# A helical minibinder against Pseudomonas valyl-tRNA synthetase

The starting design is a 75-residue minibinder that lays two helices against a mostly helical surface of its target, Pseudomonas valyl-tRNA synthetase (possibly a single domain of it). Every structure and binding outcome described here is computed, not measured.

Target sequence: MKGSKTLSAMLAATLLATQGCERHEERIFHMIRCTMAASIEKQNDSVIAKSWEITGLYMRENGIKKNPAALTAIAANIRDEIMGPPNSSWDERDARVTEIVNSEFCTAYLNLLQPK

Starting design: MRRRRRRRREEEEEYILFLVMLFMIRLRQYYRRYRRRRAARRGAAGAEEEEEEKRAFDRAMDELWEEFKRLARSL

Modelled complex:
């Protein structure tokens, strides 16, 4: 039973095959994350509503099926990122919110949601 | 039967996304309330007062999170 090269090739193929699924889930995570941070820093409710509409359309157009566990994990991760560890100060929380809003993904995403 | 399964799955996906949206809206409301209160406070209005608000916020978030999980489990 000597298949270390074959096992390595199967692991590499498995990782490559999951990149497409992770890319969709990763994009949904970043969309929700950006929406949350922007909603905290800004007071534009229409951006929030549009973001949820776009997230739903993205899932439908790509045939992405989300179960409650996956979306619950996304919500938990975003909550934990913003609030930080128990000793995190309010200034540190505000800094994380601002960092998310100013991220490359979020900047591009929010520009798409702005009314013209 | 298969129509029912498909419809139930679609309803669950829509409902859980709606629940996530509601959780985020409530988190935003609590967080913005804190920011407004802090901005209205002058100077170093006491580290103890700020820490008490932080604990109250954290408790409110824990309660909101448990309510969200309870609703999500009902799916």
């Amino acid at each position: 039973m000597k298949g270390s090269k074959t096992l390595s090739a199967m692991l590499a193929a498995t990782l490559l095959a999951t990149q497409g699924c992770e890319r969709h889930e990763e994009r949904i995570f970043h969309m929700i994350r950006c929406t949350m941070a922007a909603s905290i820093e800004k007071q534009n409710d229409s951006v929030i509503a549009k973001s949820w509409e776009i997230t739903g359309l993205y899932m439908r157009e790509n045939g992405i099926k989300k179960n409650p566990a996956a979306l619950t994990a996304i919500a938990a991760n975003i909550r934990d990122e913003i609030m930080g560890p128990p000793n995190s100060s309010w200034d540190e929380r505000d800094a994380r919110v601002t960092e998310i809003v100013n991220s490359e993904f979020c900047t591009a995403y929010l520009n798409l949601l702005q009314p013209k | 039967m298969r129509r029912r399964r498909r419809r139930r799955r679609e309803e669950e996906e829509e409902y859980i996304l709606f629940l996530v949206m509601l959780f985020m809206i409530r988190l935003r409301q609590y967080y913005r309330r804190y920011r407004r209160r802090r901005a209205a406070r002058r100077g170093a209005a006491g580290a103890e007062e700020e820490e008490e608000e932080k604990r109250a916020f954290d408790r409110a978030m824990d309660e909101l999170w448990e309510e969200f999980k309870r609703l999500a489990r009902s799916l």

The binder's first helix runs from the target's Pro68 and Leu71, past Met36 and Ile40, to Asp94. The second returns along the target's Trp90, Met83, Arg79 and Thr72. Each variant is made from, and compared with, the best design so far. Mutations are always in the binder.

## Charged contacts and the Ile40–Asp94 region

Does glutamate in place of Asp58 strengthen binding?

Prediction: No, binding gets much weaker. Asp58 forms a salt bridge with the target's Arg93. Glutamate keeps the charge but is one carbon longer, and the variant has no reliable docked structure, so reach may matter here.

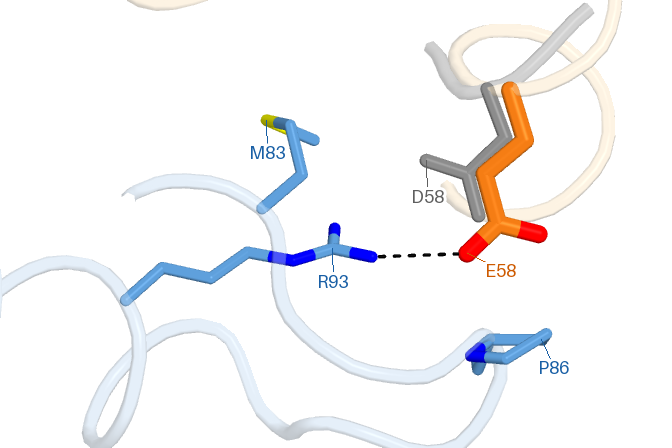
Glutamate in place of Asp58 near the target's Met83, Pro86 and Arg93, with old side chains gray, new ones orange and target residues blue in all close-ups. Here and below, any dashes link polar atoms that lie close in one sampled model; the description keeps to bonds found in a majority of the models.

Is leucine in place of Arg28 tolerated without loss of affinity?

Prediction: Yes, and affinity even improves. Arg28 forms a salt bridge with the target's Asp45 and a hydrogen bond to its Ser39 backbone. Leucine gives up both and nestles against the target's Met36, Ser39 and Ile40, a largely nonpolar patch that probably suits it better. Leu28 is carried forward.

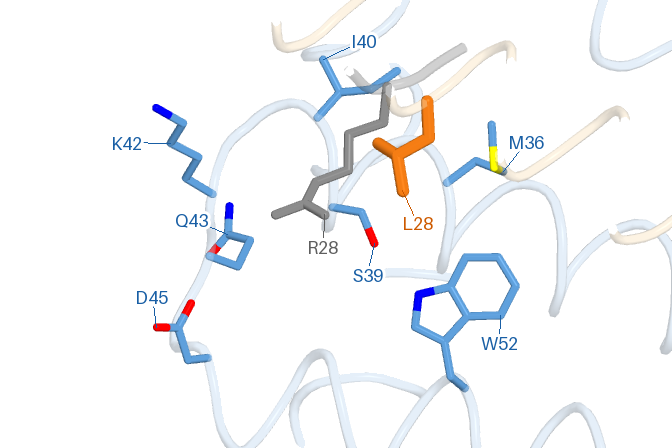
Leucine in place of Arg28, with the target's Met36, Ser39, Ile40 and Asp45.

Would lysine in place of Glu13, with tryptophan in place of Tyr31, disrupt binding?

Prediction: Yes, severely. Glu13 rests against the target's Lys65, which the like-charged lysine hardly reaches. Tryptophan keeps Tyr31's packing against the target's Ile40, Ile82, Trp90, Arg93 and Val97, but loses the hydrogen bonds to Asp94's side chain and backbone. Either change could be responsible.

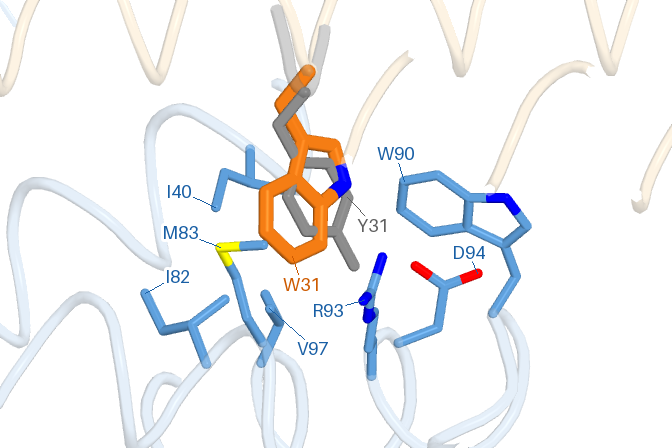
Tryptophan in place of Tyr31, with the target's Ile40, Ile82, Trp90 and Asp94.

Do aspartate in place of Arg35 and glutamine in place of Glu50 give the target a stronger partner?

Prediction: No, a far weaker one, with no dependable pose. Arg35 pairs with the target's Asp94, and Glu50 lies against its Trp90. Putting a negative charge near Asp94 is a plausible cause, though the two mutations cannot be separated.

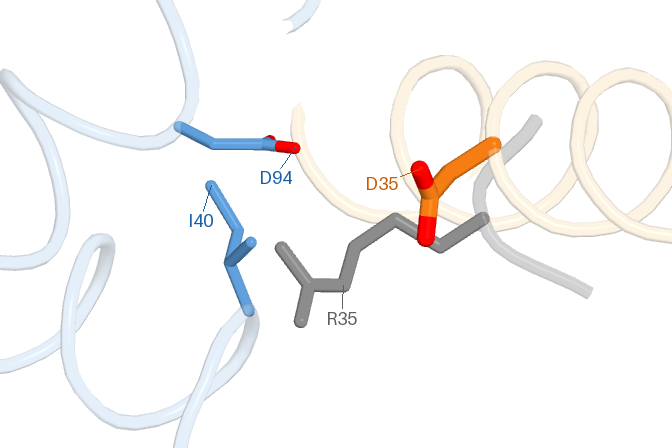
Aspartate in place of Arg35, with the target's Ile40 and Asp94.

## Packing along both helices

Does phenylalanine in place of Trp65 strengthen binding?

Prediction: No, binding gets weaker. Trp65 spans the target's Thr72, Ala75, Ala76 and Arg79. The smaller ring keeps the last three but misses Thr72, suggesting that this stretch of helix needs tryptophan's breadth.

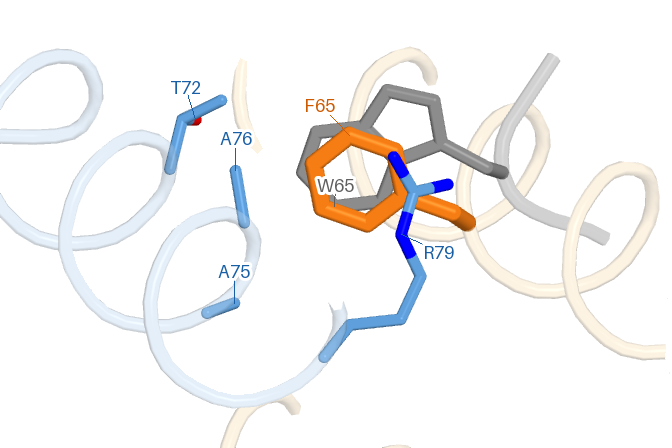
Phenylalanine in place of Trp65, with the target's Thr72, Ala75, Ala76 and Arg79.

Are glycine in place of Met21 and lysine in place of Tyr34 tolerated without loss of affinity?

Prediction: No, affinity falls sharply, and the binder finds no convincing placement. Met21 sits against the target's Trp52 and Met59, and Tyr34 against its Trp90. Glycine removes a side chain and tends to loosen helices, while lysine removes an aromatic face. Both may contribute.

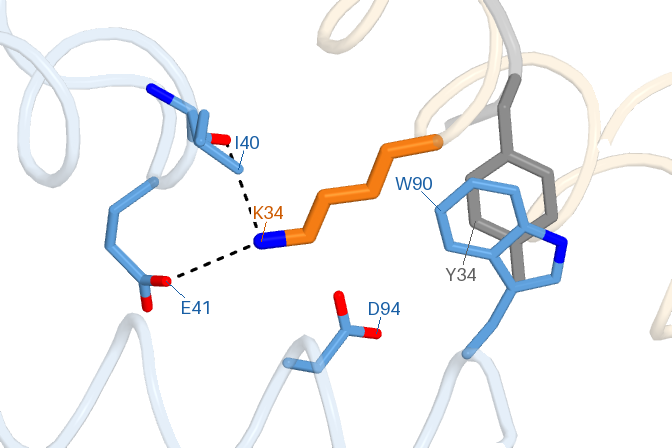
Lysine in place of Tyr34, with the target's Trp90 and Asp94.

Would leucine in place of Val20, with alanine in place of Met24, disrupt binding?

Prediction: Yes, badly, and the pose shifts. Val20 touches the target's Leu71, while Met24 reaches its Ile32, Met36, Ala75 and Ile78. Afterwards, leucine meets the target's Ile32 and Trp52, and alanine only Trp52. Extra bulk one turn away apparently cannot replace methionine's reach.

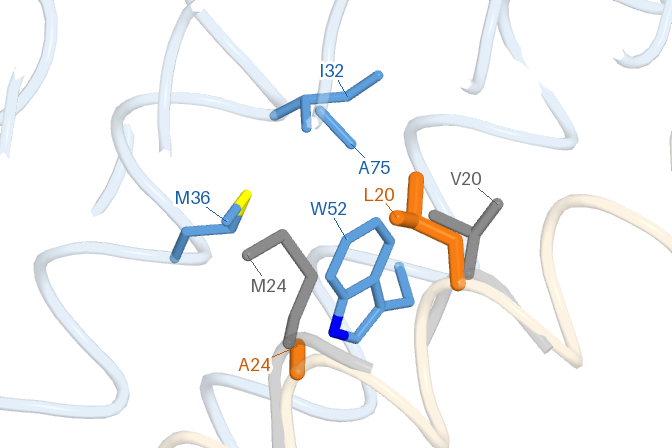
Alanine in place of Met24 and leucine in place of Val20, with the target's Ile32, Met36, Trp52 and Ala75, the old binder overlaid on the new pose.

Do lysine in place of Arg35 and phenylalanine in place of Trp65 give the target a stronger partner?

Prediction: No, a much weaker one. Lysine loses the salt bridge to the target's Asp94 and only grazes its Ile40 and Glu41. Phenylalanine again misses the target's Thr72. The drop exceeds that from phenylalanine alone, so lysine seems to add a cost in this combination.

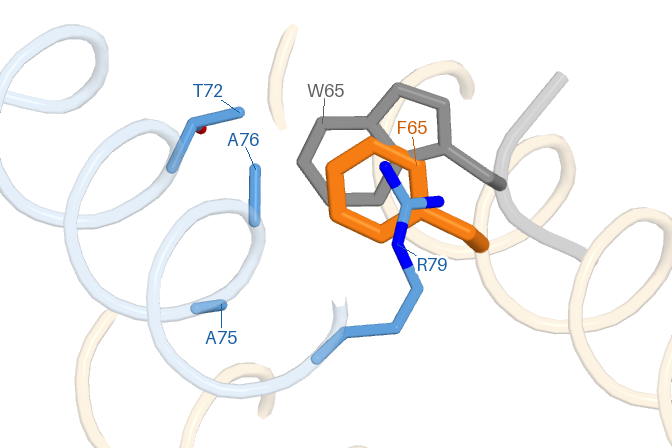
Phenylalanine in place of Trp65, with the target's Thr72, Ala75, Ala76 and Arg79.

Do glutamine in place of Met24 and histidine in place of Tyr31 strengthen binding?

Prediction: No, binding gets far weaker, and no trustworthy complex emerges. Glutamine brings a polar amide to the nonpolar site around the target's Met36. Histidine is shorter than tyrosine and lacks its hydroxyl, so it may fail to reach the target's Asp94. Neither effect is isolated.

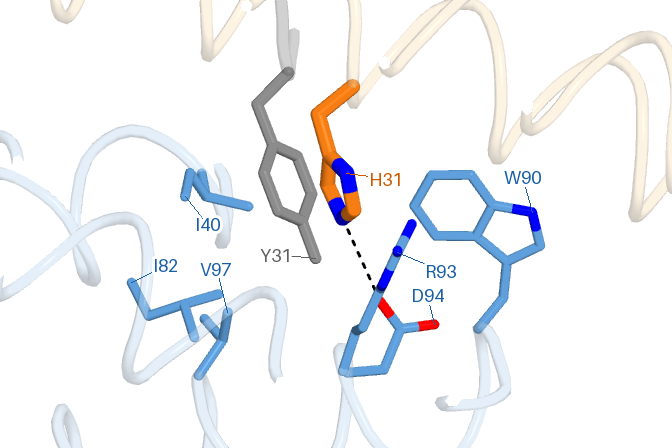
Histidine in place of Tyr31, with the target's Ile40, Ile82, Trp90 and Asp94.

## Around the target's Trp90 and Arg79

Is alanine in place of Glu50 tolerated without loss of affinity?

Prediction: No, affinity drops. Glu50 lies against the target's Trp90, which alanine scarcely touches. Even a charged side chain can cover a ring with its carbon atoms, and losing that cover may explain the decline.

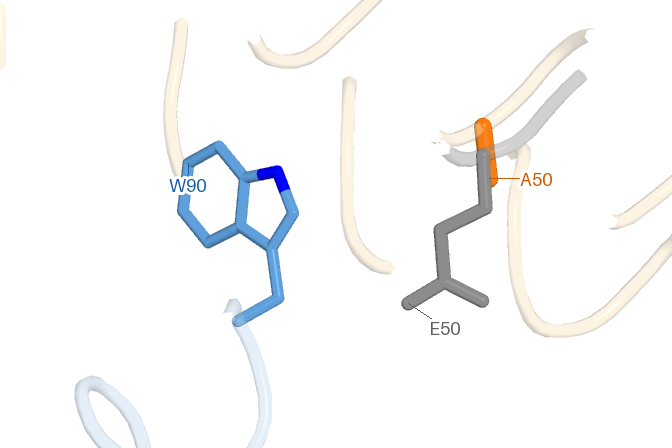
Alanine in place of Glu50, beside the target's Trp90.

Would histidine in place of Arg38, with serine in place of Trp65, disrupt binding?

Prediction: Yes, heavily, leaving no reliable pose. Arg38 forms salt bridges with the target's Asp91 and Asp94, which a shorter, mostly neutral histidine is unlikely to match. Serine offers little of Trp65's surface for the target's Thr72 to Arg79 stretch. The loss could come from either or both.

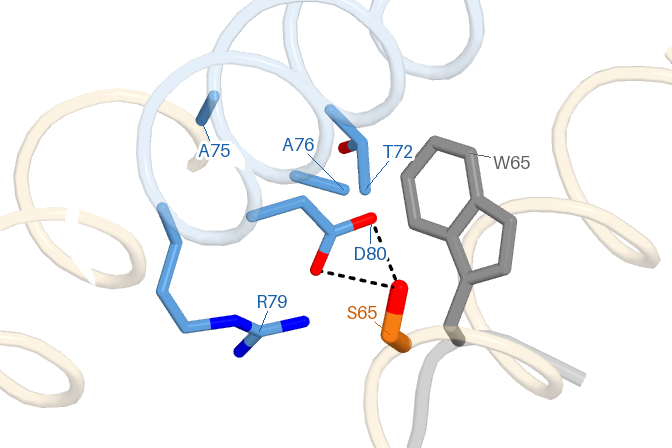
Serine in place of Trp65, with the target's Thr72, Ala76 and Arg79.

Do phenylalanine in place of Leu27 and lysine in place of Arg35 give the target a stronger partner?

Prediction: Yes, a stronger partner. Leu27 contacts only the target's Met36, whereas phenylalanine also reaches its Arg79, Ile82 and Met83. Lysine trades the salt bridge with the target's Asp94 for a hydrogen bond to its Ile40 backbone. Fuller packing by the ring is an appealing explanation, but neither mutation is tested alone. Phe27 and Lys35 both join Leu28 in the best design so far.

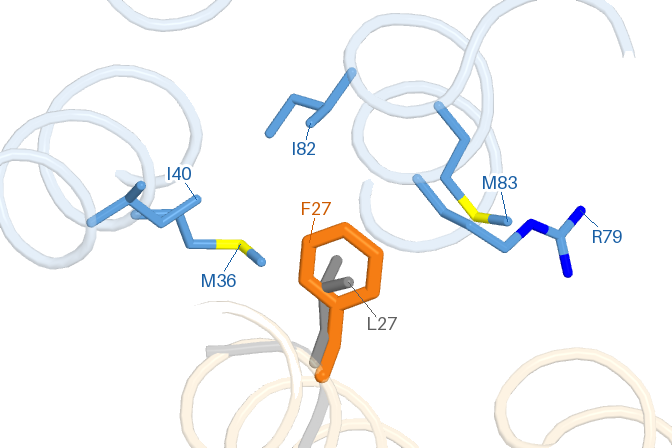
Phenylalanine in place of Leu27, with the target's Met36, Arg79, Ile82 and Met83.

## The Pro68–Thr72 end and the second helix

Do methionine in place of Leu17 and leucine in place of Ala72 strengthen binding?

Prediction: No, binding gets weaker. Leu17 rests on the target's Lys65, Pro68 and Leu71. Methionine keeps only Leu71 and turns toward the target's Met59 and Arg60. The binder's Ala72 has no steady contact, and leucine there merely brushes the target's Thr72, so the added bulk seems to buy little.

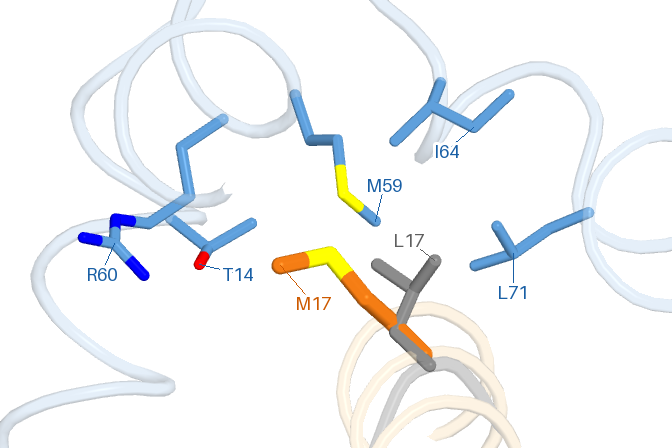
Methionine in place of Leu17, with the target's Met59, Arg60 and Leu71, the old binder overlaid on the new pose.

Are glutamine in place of Trp65 and histidine in place of Phe68 tolerated without loss of affinity?

Prediction: No, the loss is large. Glutamine hydrogen-bonds to the target's Arg79 but gives up tryptophan's packing on Thr72, Ala76 and Arg79. Histidine all but loses Phe68's contact with the target's Thr72. The new hydrogen bond apparently cannot repay the lost aromatic surface.

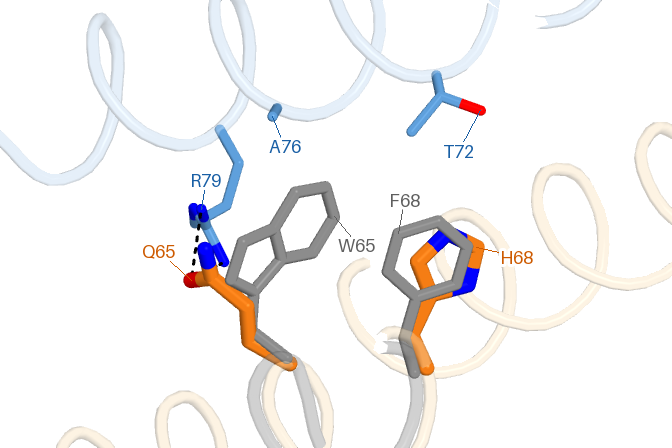
Glutamine in place of Trp65 and histidine in place of Phe68, with the target's Thr72, Ala76 and Arg79.

Would glutamate in place of Asp58 disrupt binding now that Phe27 and Lys35 are present?

Prediction: Yes, severely. The salt bridge to the target's Arg93 survives, but Asp58's contact with its Met83 is lost, as is the hydrogen bond from the binder's Glu50 backbone to the target's Trp90. Fit therefore seems to matter beyond charge, although these changes do not fully explain so large a drop.

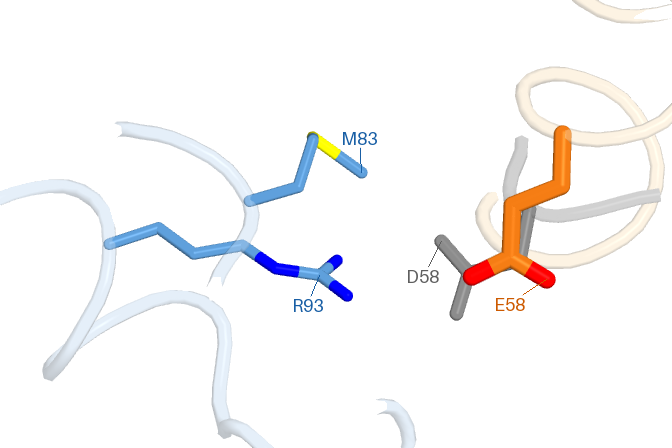
Glutamate in place of Asp58, with the target's Met83 and Arg93.

Does phenylalanine in place of Trp65, in this same background, give the target a stronger partner?

Prediction: No, a far weaker one. The ring keeps the target's Ala76 and Arg79 but again misses Thr72. The binder's Glu13 and Leu17 also lose contact with the target's Pro68, suggesting that tryptophan helps seat this end of both helices.

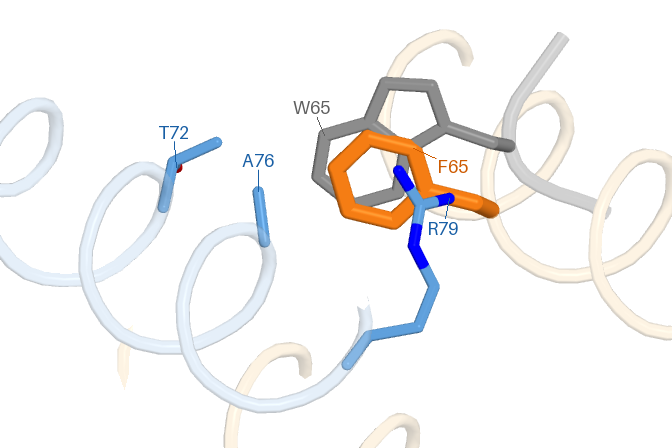
Phenylalanine in place of Trp65, with the target's Thr72, Ala76 and Arg79.

## What the target wants

The best design overall carries Phe27, Leu28 and Lys35. It is predicted to bind far better than the starting design, with a confidently modelled interface.

Final design: MRRRRRRRREEEEEYILFLVMLFMIRFLQYYRRYKRRRAARRGAAGAEEEEEEKRAFDRAMDELWEEFKRLARSL

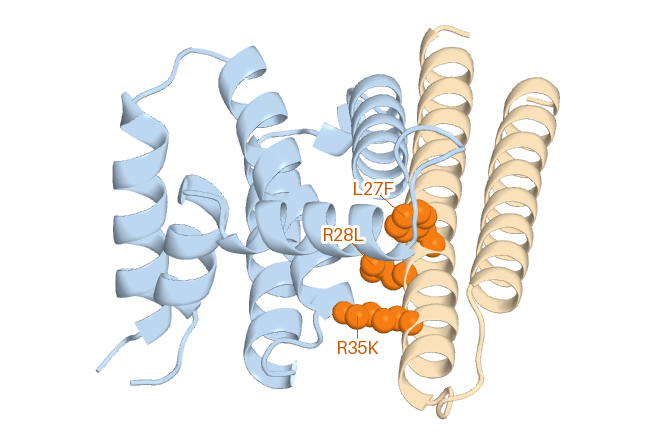
The whole final complex, with the target pale blue, the binder pale orange and side chains that differ from the start as orange spheres.

The predictions favor a nonpolar center on the binder's first helix, with Met24, Phe27 and Leu28 gathered around the target's Met36. Beside them, Tyr31 both packs and hydrogen-bonds to the target's Asp94, while Arg38 supplies a salt bridge. Lys35 is favored only in company with Phe27. Of these positions, only 28 is tested alone.

On the second helix, single mutations support a broad tryptophan at 65 across the target's Thr72 to Arg79, a short aspartate at 58 beside its Arg93, and glutamate over alanine at 50 next to its Trp90.

The predictions argue against shrinking Trp65 or lengthening Asp58. Less directly, they argue against small or polar residues at 24, losing Tyr31's hydroxyl, and an acidic residue at 35 near the target's Asp94.